The starting design is a nanobody directed at a DUF192 domain-containing protein from Actinomycetes.

Target sequence: MARWENGAGVLYGAEGGIPLEIAASYRARARGLLGRDGIDGALLLTPASGVHTFRMRFAIDVAYLSRDLTVLAVRTMRPGRLGLPRLRARHVLETEAGAMARWGVRPGLRLGVEVSG

Starting nanobody: QVQLVESGGGLVQAGGSLRLSCAASGFTISNYLMAWFRRAPGKEREFVAAIFVGSGDTYYADSVKGRFTISRDHAKNTVSLQMNSLRPEDTAVYYCAAFRNIEQSQVFGERLTYWGQGTRVTVSA

Predicted complex (target, then binder):
């Protein structure tokens, strides 16, 4: 029973509504932010428990999220790094570096997603 | 049947060197990203170094760059971490990890990841 599909949405629970891309298929999750020079909003990778930044073109912020979208941890990752996979993570949220601090995304915060369409 | 076994840990004075080894059994490391992580007392595990065994490309955390060198040995199915100019801050349990298919995907799952049990490194002042 698939809960998530590729698409667009809005991320809530932090400051303002944040434009959201959702990567749920194997191919979309594999691509992630590879090949891009930046992202304005956020990318939700689901399911996911860990990411890397090898071959990335820019630094990112990574939030590890529980099944109910509670933030377990936030890390800034420069290109060429391997993130610690986390057993409790079911989703990973990616943004440009610094954006999670600006938007108040921090451990303990429960996020919400409104799917477009 | 898959196993990663670290060895080479021990007690060493600051400024000294150690060489860690990670022997893989039950699979061939050729198509893996092999990595070292470490866990200091009271802290989470952190990335130390990685090597794409196929290409030989290497990556290092900023805190160890220039002091640590990761290498591979296809014939012995091992990776090694040469640790020079050791500091008390390098004191940790060091873990070897193997990650399958990571060049093709930004995401990796626990099912594609193997971990060793760790080897302790203590660097005295």
């Amino acid at each position: 029973m698939a809960r998530w599909e590729n698409g667009a949405g809005v991320l809530y629970g932090a400051e303002g509504g944040i434009p959201l891309e959702i990567a749920a298929s194997y191919r979309a999750r594999a691509r992630g932010l590879l090949g891009r020079d930046g992202i304005d909003g956020a990318l939700l990778l689901t399911p996911a428990s860990g990411v890397h930044t090898f071959r990335m073109r820019f630094a990112i912020d990574v939030a590890y999220l529980s099944r109910d979208l509670t933030v377990l941890a936030v890390r800034t990752m420069r290109p060429g790094r391997l993130g610690l996979p986390r057993l409790r993570a079911r989703h990973v949220l990616e943004t440009e570096a610094g954006a999670m601090a600006r938007w108040g995304v921090r451990p303990g915060l429960r996020l919400g997603v409104e799917v477009s369409g | 049947q898959v196993q990663l076994v670290e060895s080479g840990g021990g007690l060493v004075q600051a400024g000294g060197s150690l060489r860690l080894s990670c022997a893989a059994s039950g699979f061939t490391i050729s198509n893996y990203l092999m990595a070292w992580f470490r866990r200091a007392p009271g802290k989470e595990r952190e990335f130390v170094a990685a090597i794409f065994v196929g290409s030989g490309d290497t990556y290092y955390a900023d805190s160890v760059k220039g002091r640590f060198t990761i290498s591979r040995d296809h014939a012995k199915n091992t990776v090694s971490l040469q640790m020079n100019s050791l500091r008390p801050e390098d004191t940790a349990v060091y873990y070897c990890a193997a990650f399958r298919n990571i060049e093709q995907s930004q995401v990796f799952g626990e099912r594609l990841t193997y971990w060793g049990q760790g080897t302790r490194v203590t660097v005295s002042a």

Every structure and binding verdict here is computed, not measured. Residues are numbered sequentially along each chain, not by an antibody scheme.

The binder's CDR3 lies along the target loop from Gly50 to His52, making backbone hydrogen bonds and reaching the helix at Ala30. Binder Leu33, Phe37, Phe47 and Phe52 together cover target Phe54, Leu82 and Leu84, while framework Glu44 and Asp62 form salt bridges with target arginines. This design is the first lead.

## Design 1: F108S

Binder Phe108, in CDR3, pairs its backbone with target Gly50 and packs against Val51, His52, Leu82 and Pro85. What does serine do here?

Result: The design ranks lower than the current lead. Ser108 only grazes target Leu87, the pose shifts, and binder Ser105 and Gln106 lose contacts with target Ala30. Nonpolar bulk at 108 probably anchors the loop.

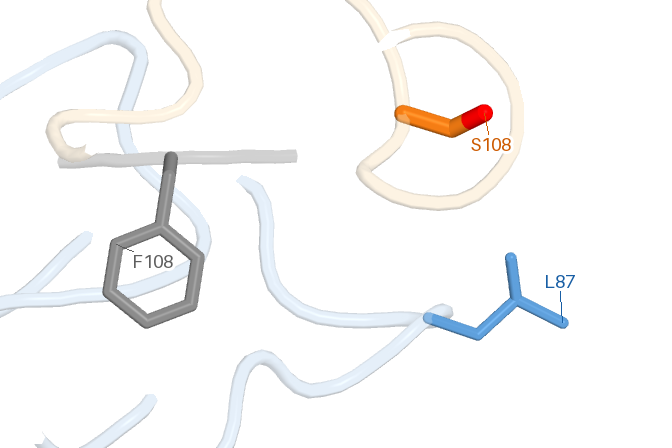
F108S near target Leu87, with the old binder overlaid on the new pose, the old side chain gray, the new orange and the target blue. These views use one predicted model apiece and draw its polar contacts as dashes; the discussion ignores those that don't recur across predictions.

## Design 2: F108T

How does threonine, a methyl group larger than serine, fare on Phe108's patch of the target?

Result: It is predicted to bind worse than the current lead. Thr108 merely brushes target Ser49, and the same Ala30 contacts go. Threonine seems too small and polar.

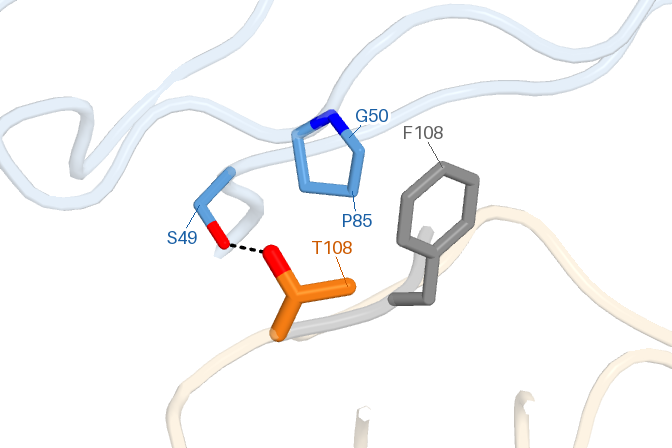
F108T, overlaid, with target Ser49, Gly50 and Pro85.

## Design 3: A50Y and S105V

Binder Ala50, in CDR2, skims target Phe54. Ser105, in CDR3, rests on target Ala30 and hydrogen-bonds through its backbone to His52. What if both grow?

Result: The design ranks far lower. No reliable pose emerges, so contacts cannot explain the drop, although tyrosine might crowd Phe54.

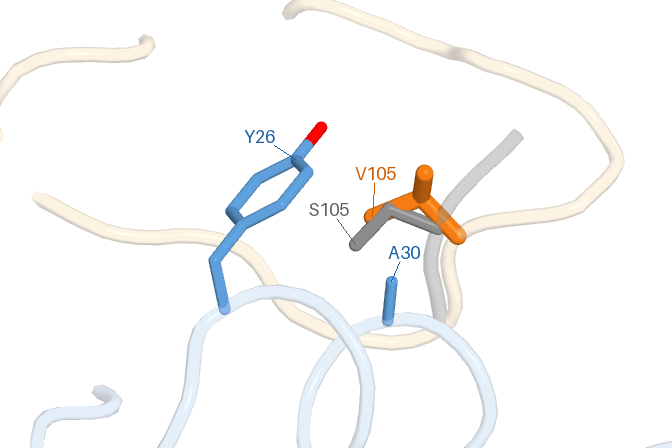
S105V with target Tyr26 and Ala30.

## Design 4: I102V and F108N

Binder Ile102 packs against target His52 and bonds to it through the backbone, while Phe108 covers the Val51 and Leu82 patch. What follows from shrinking both?

Result: The pair is predicted to be deleterious. The pose moves, and both new residues make only glancing contact. Lost nonpolar packing at 108 would fit the earlier designs, though Val102 may contribute.

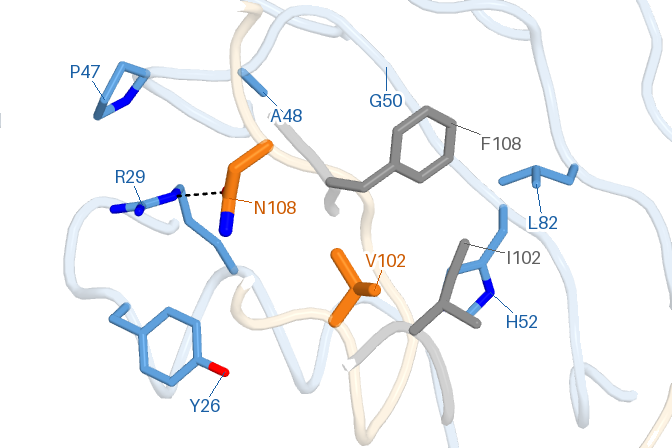
I102V and F108N with target residues including Arg29, Gly50, His52 and Leu82.

## Design 5: F52M and E103Y

Binder Phe52, in CDR2, lies against target Phe54, and CDR3 Glu103 hardly reaches target Arg55. What if the first loses a ring and the second gains one?

Result: This design ranks lower. Met52 scarcely meets Phe54, and Tyr103 finds no stable partner. Aromatic packing appears to be lost without compensation.

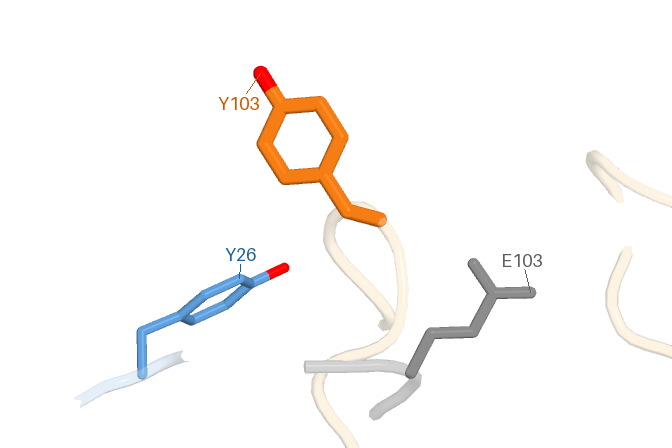
E103Y, overlaid, with target Tyr26.

## Design 6: F52V and S105V

How do valines serve in place of binder Phe52, on target Phe54, and binder Ser105, on target Ala30 and His52?

Result: Predicted binding is worse. Val52 has no lasting contact, whereas Val105 keeps serine's. Binder Leu33 also leaves target Leu82, and Gln106 loses a bond to target His52. The missing ring is the likelier cause. Val105's fit here also casts suspicion on A50Y in design 3.

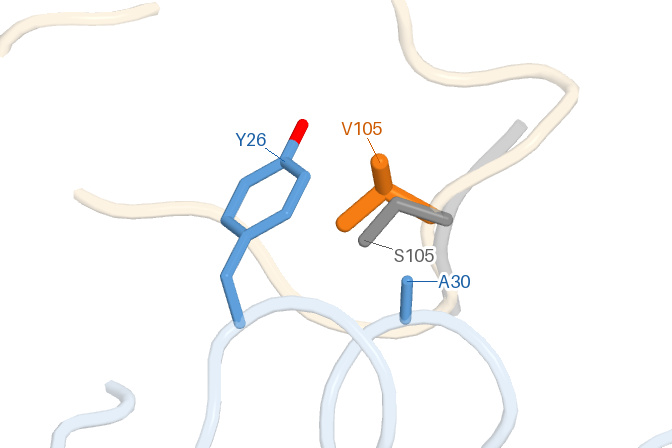
S105V beside target Tyr26 and Ala30.

## Design 7: A35I and Q106Y

Binder Ala35, in CDR1, just reaches target Leu82. CDR3 Gln106 hydrogen-bonds with target Ala30, Leu33, His52 and Glu94 and touches Leu34. What does added bulk do?

Result: The design ranks lower. Ile35 packs against Leu82, but the pose shifts and Tyr106 moves to the target's Val51 and Pro85 patch. A rigid ring probably fits glutamine's site poorly, though neither substitution is tested alone.

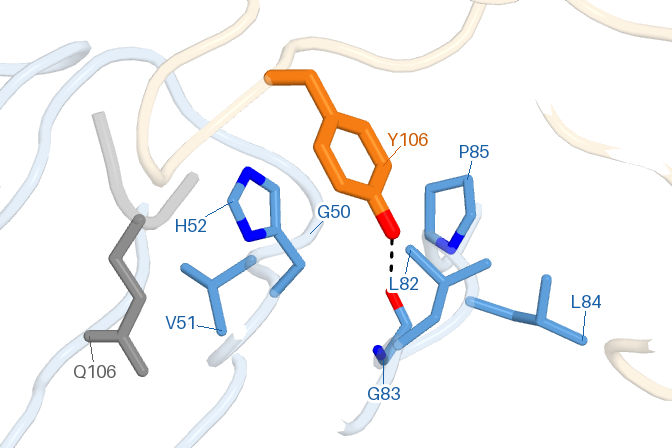
Q106Y, overlaid, with target residues including Gly50, Val51, Leu82 and Pro85.

## Design 8: Q106R

Binder Gln106's partners include the acidic target residue Glu94. How does arginine compare?

Result: It is predicted to bind better and becomes the current lead. Arg106 keeps the backbone bonds to target Ala30 and His52, forms a salt bridge with Glu94, and extends its packing to Met56. A long, flexible, positive side chain seems to complement both the acid and its nonpolar surroundings.

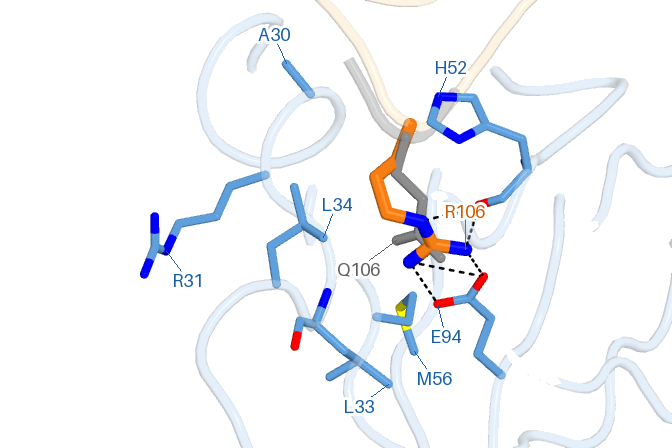
Q106R with target residues including Ala30, Leu34, His52, Met56 and Glu94.

## Design 9: F108R and E110M

In the current lead, Phe108 still covers target Val51 and Leu82, and Glu110, also in CDR3, touches target Leu87. What do arginine and methionine bring?

Result: The design ranks lower. In a shifted pose, Arg108 pairs with target Glu94, Met110 moves onto Val51 and His52, and Arg106 loses its backbone bond to Ala30. The added arginine may pull the loop out of register by competing for the acid.

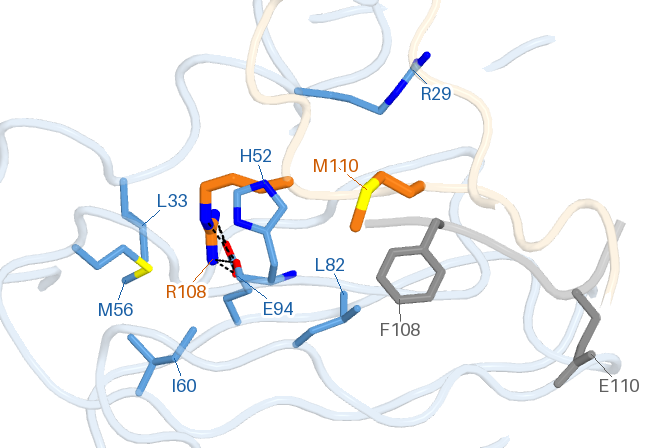
F108R and E110M, overlaid, with target residues including His52, Leu82 and Glu94.

## Design 10: S105R and E110K

Binder Ser105 sits on target Ala30, and binder Glu110 on target Leu87. What if both become positive?

Result: Together they are predicted to be deleterious. Arg105 keeps the bond to target His52 but trades Ala30 for Tyr26, while Lys110 stays on Leu87. Nearby target Arg29 and Arg86 may repel the new charges.

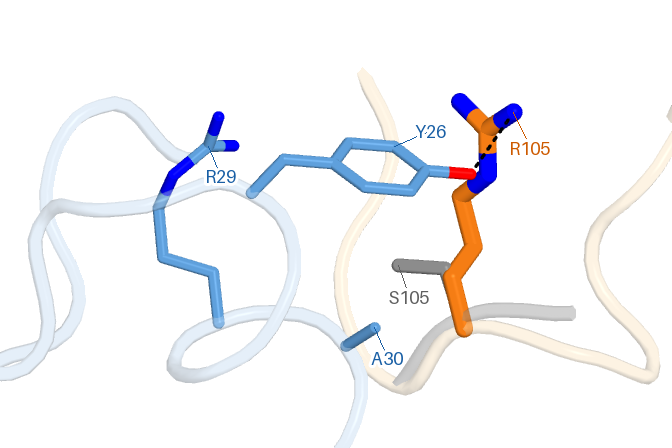
S105R with target Tyr26, Arg29 and Ala30.

## Design 11: E110T

What happens when binder Glu110, against target Leu87, becomes a short, uncharged threonine?

Result: The design ranks higher, so the current lead now carries Q106R and E110T. Thr110 contacts target Pro85 and Arg86 as well as Leu87, although binder Phe108 loses a backbone bond to target Ser49. The compact branch probably nestles better against this loop.

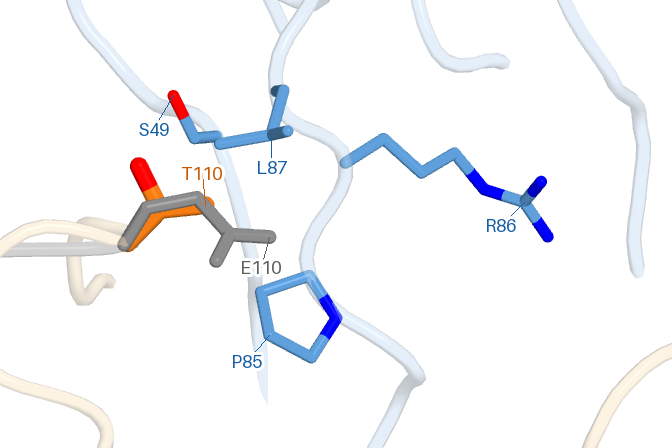
E110T with target Ser49, Pro85, Arg86 and Leu87.

## Design 12: F99I and S105G

Binder Phe99, in CDR3, touches target Leu82 and Pro85, while Ser105 still meets Ala30 and His52. What does trimming both do?

Result: The design is predicted to bind worse. Ile99 loses Pro85, Gly105 loses Ala30, and binder Ile102 and Phe108 give up contacts with His52. Thinner packing and a floppier loop could both contribute.

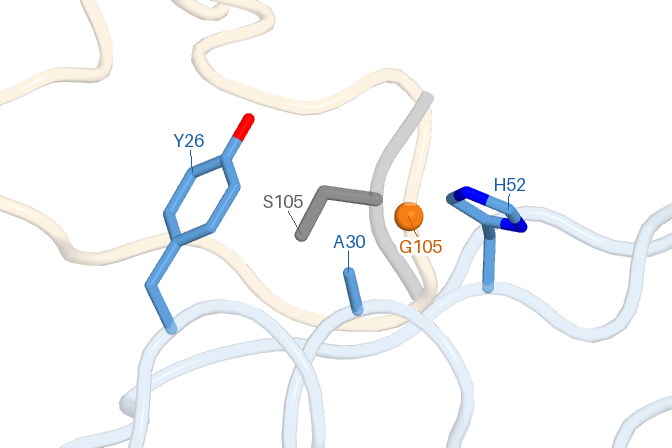
S105G with target Tyr26, Ala30 and His52.

## Design 13: F108L and G109L

Binder Phe108 occupies the target's Val51 and Leu82 patch, and neighbouring Gly109 lightly touches target Ser49. How do leucines at both positions fare?

Result: The pair is predicted to be beneficial and joins the current lead. Leu108 keeps phenylalanine's packing except on His52, and pairs its backbone with Ser49 and Gly50. Leu109 adds contact with target Pro47 and Ala48. Leucine apparently preserves the nonpolar anchor while its neighbour covers more surface, but their contributions cannot be separated.

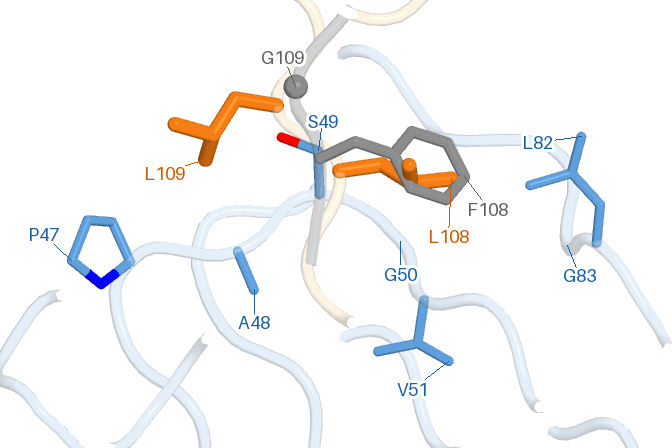
F108L and G109L with target residues including Pro47, Ala48, Val51 and Leu82.

## Design 14: I102D

In the current lead, binder Ile102 hydrogen-bonds through its backbone to target Tyr26. What does aspartate change?

Result: The substitution is predicted to be about neutral and is not kept. Asp102 also bonds to Tyr26, while binder Arg106 loses contact with target Arg31. Isoleucine's bulk seems to matter little in this setting.

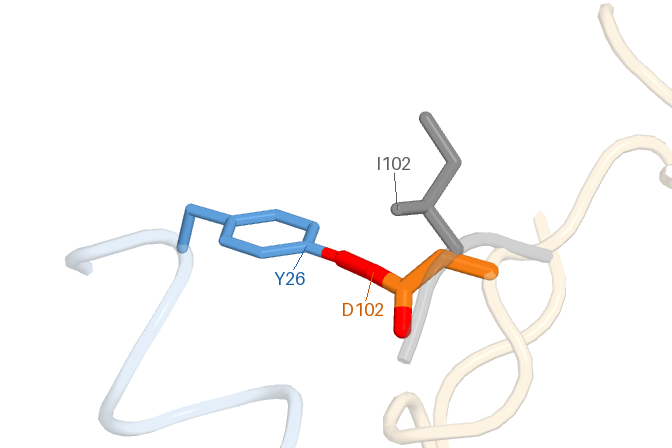
I102D with target Tyr26.

## Design 15: V107W and T110F

Binder Val107 sits among target Arg29, Leu45 and Ala48, and Thr110 against target Ser49 and Pro85 to Leu87. What is the effect of aromatics at both?

Result: The design ranks far lower. Trp107 leaves Leu45 and Ala48 for Tyr26, and Phe110 stops packing against Ser49. Binder Asp57's salt bridge with target Arg55 and some framework contacts also vanish. One or both rings may be too large for the binder to seat fully.

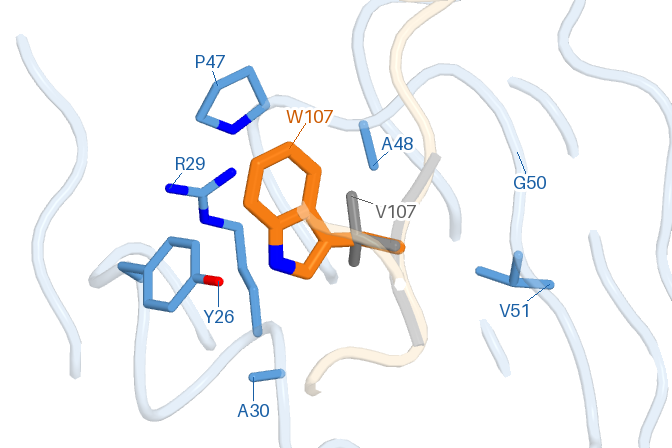
V107W with target residues including Tyr26, Arg29 and Ala48.

## The best design and what the target wants

Design 13, carrying Q106R, F108L, G109L and E110T, is the best overall. It ranks far higher than the start, and its interface is confidently predicted.

Final nanobody: QVQLVESGGGLVQAGGSLRLSCAASGFTISNYLMAWFRRAPGKEREFVAAIFVGSGDTYYADSVKGRFTISRDHAKNTVSLQMNSLRPEDTAVYYCAAFRNIEQSRVLLTRLTYWGQGTRVTVSA

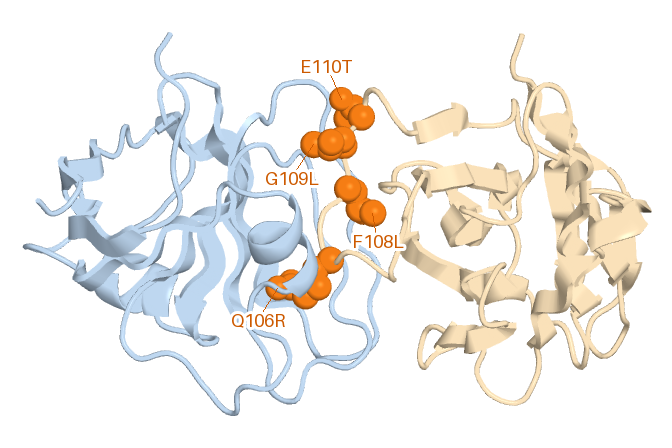
The final complex, with the target pale blue, the binder pale orange and side chains that differ from the start as orange spheres.

The predictions favor a CDR3 whose backbone bonds to target Ala30, Ser49, Gly50 and His52. On that backbone, they favor arginine at binder position 106 to meet target Glu94, a sizeable nonpolar residue at 108 for the Val51, Leu82 and Pro85 patch, and compact threonine at 110. Leucine at 109, tested only alongside Leu108, extends the packing. The best design also retains small Ser105 and Val107, aromatic Phe52 and Phe99 against target Phe54 and Leu82, and framework acids facing target arginines.

The predictions disfavor small polar residues at binder position 108. On the less certain evidence of paired substitutions, they also disfavor arginine at 108, positive charges at 105 and 110, removing the rings at 52 and 99, and adding rings at 50, 106, 107 or 110.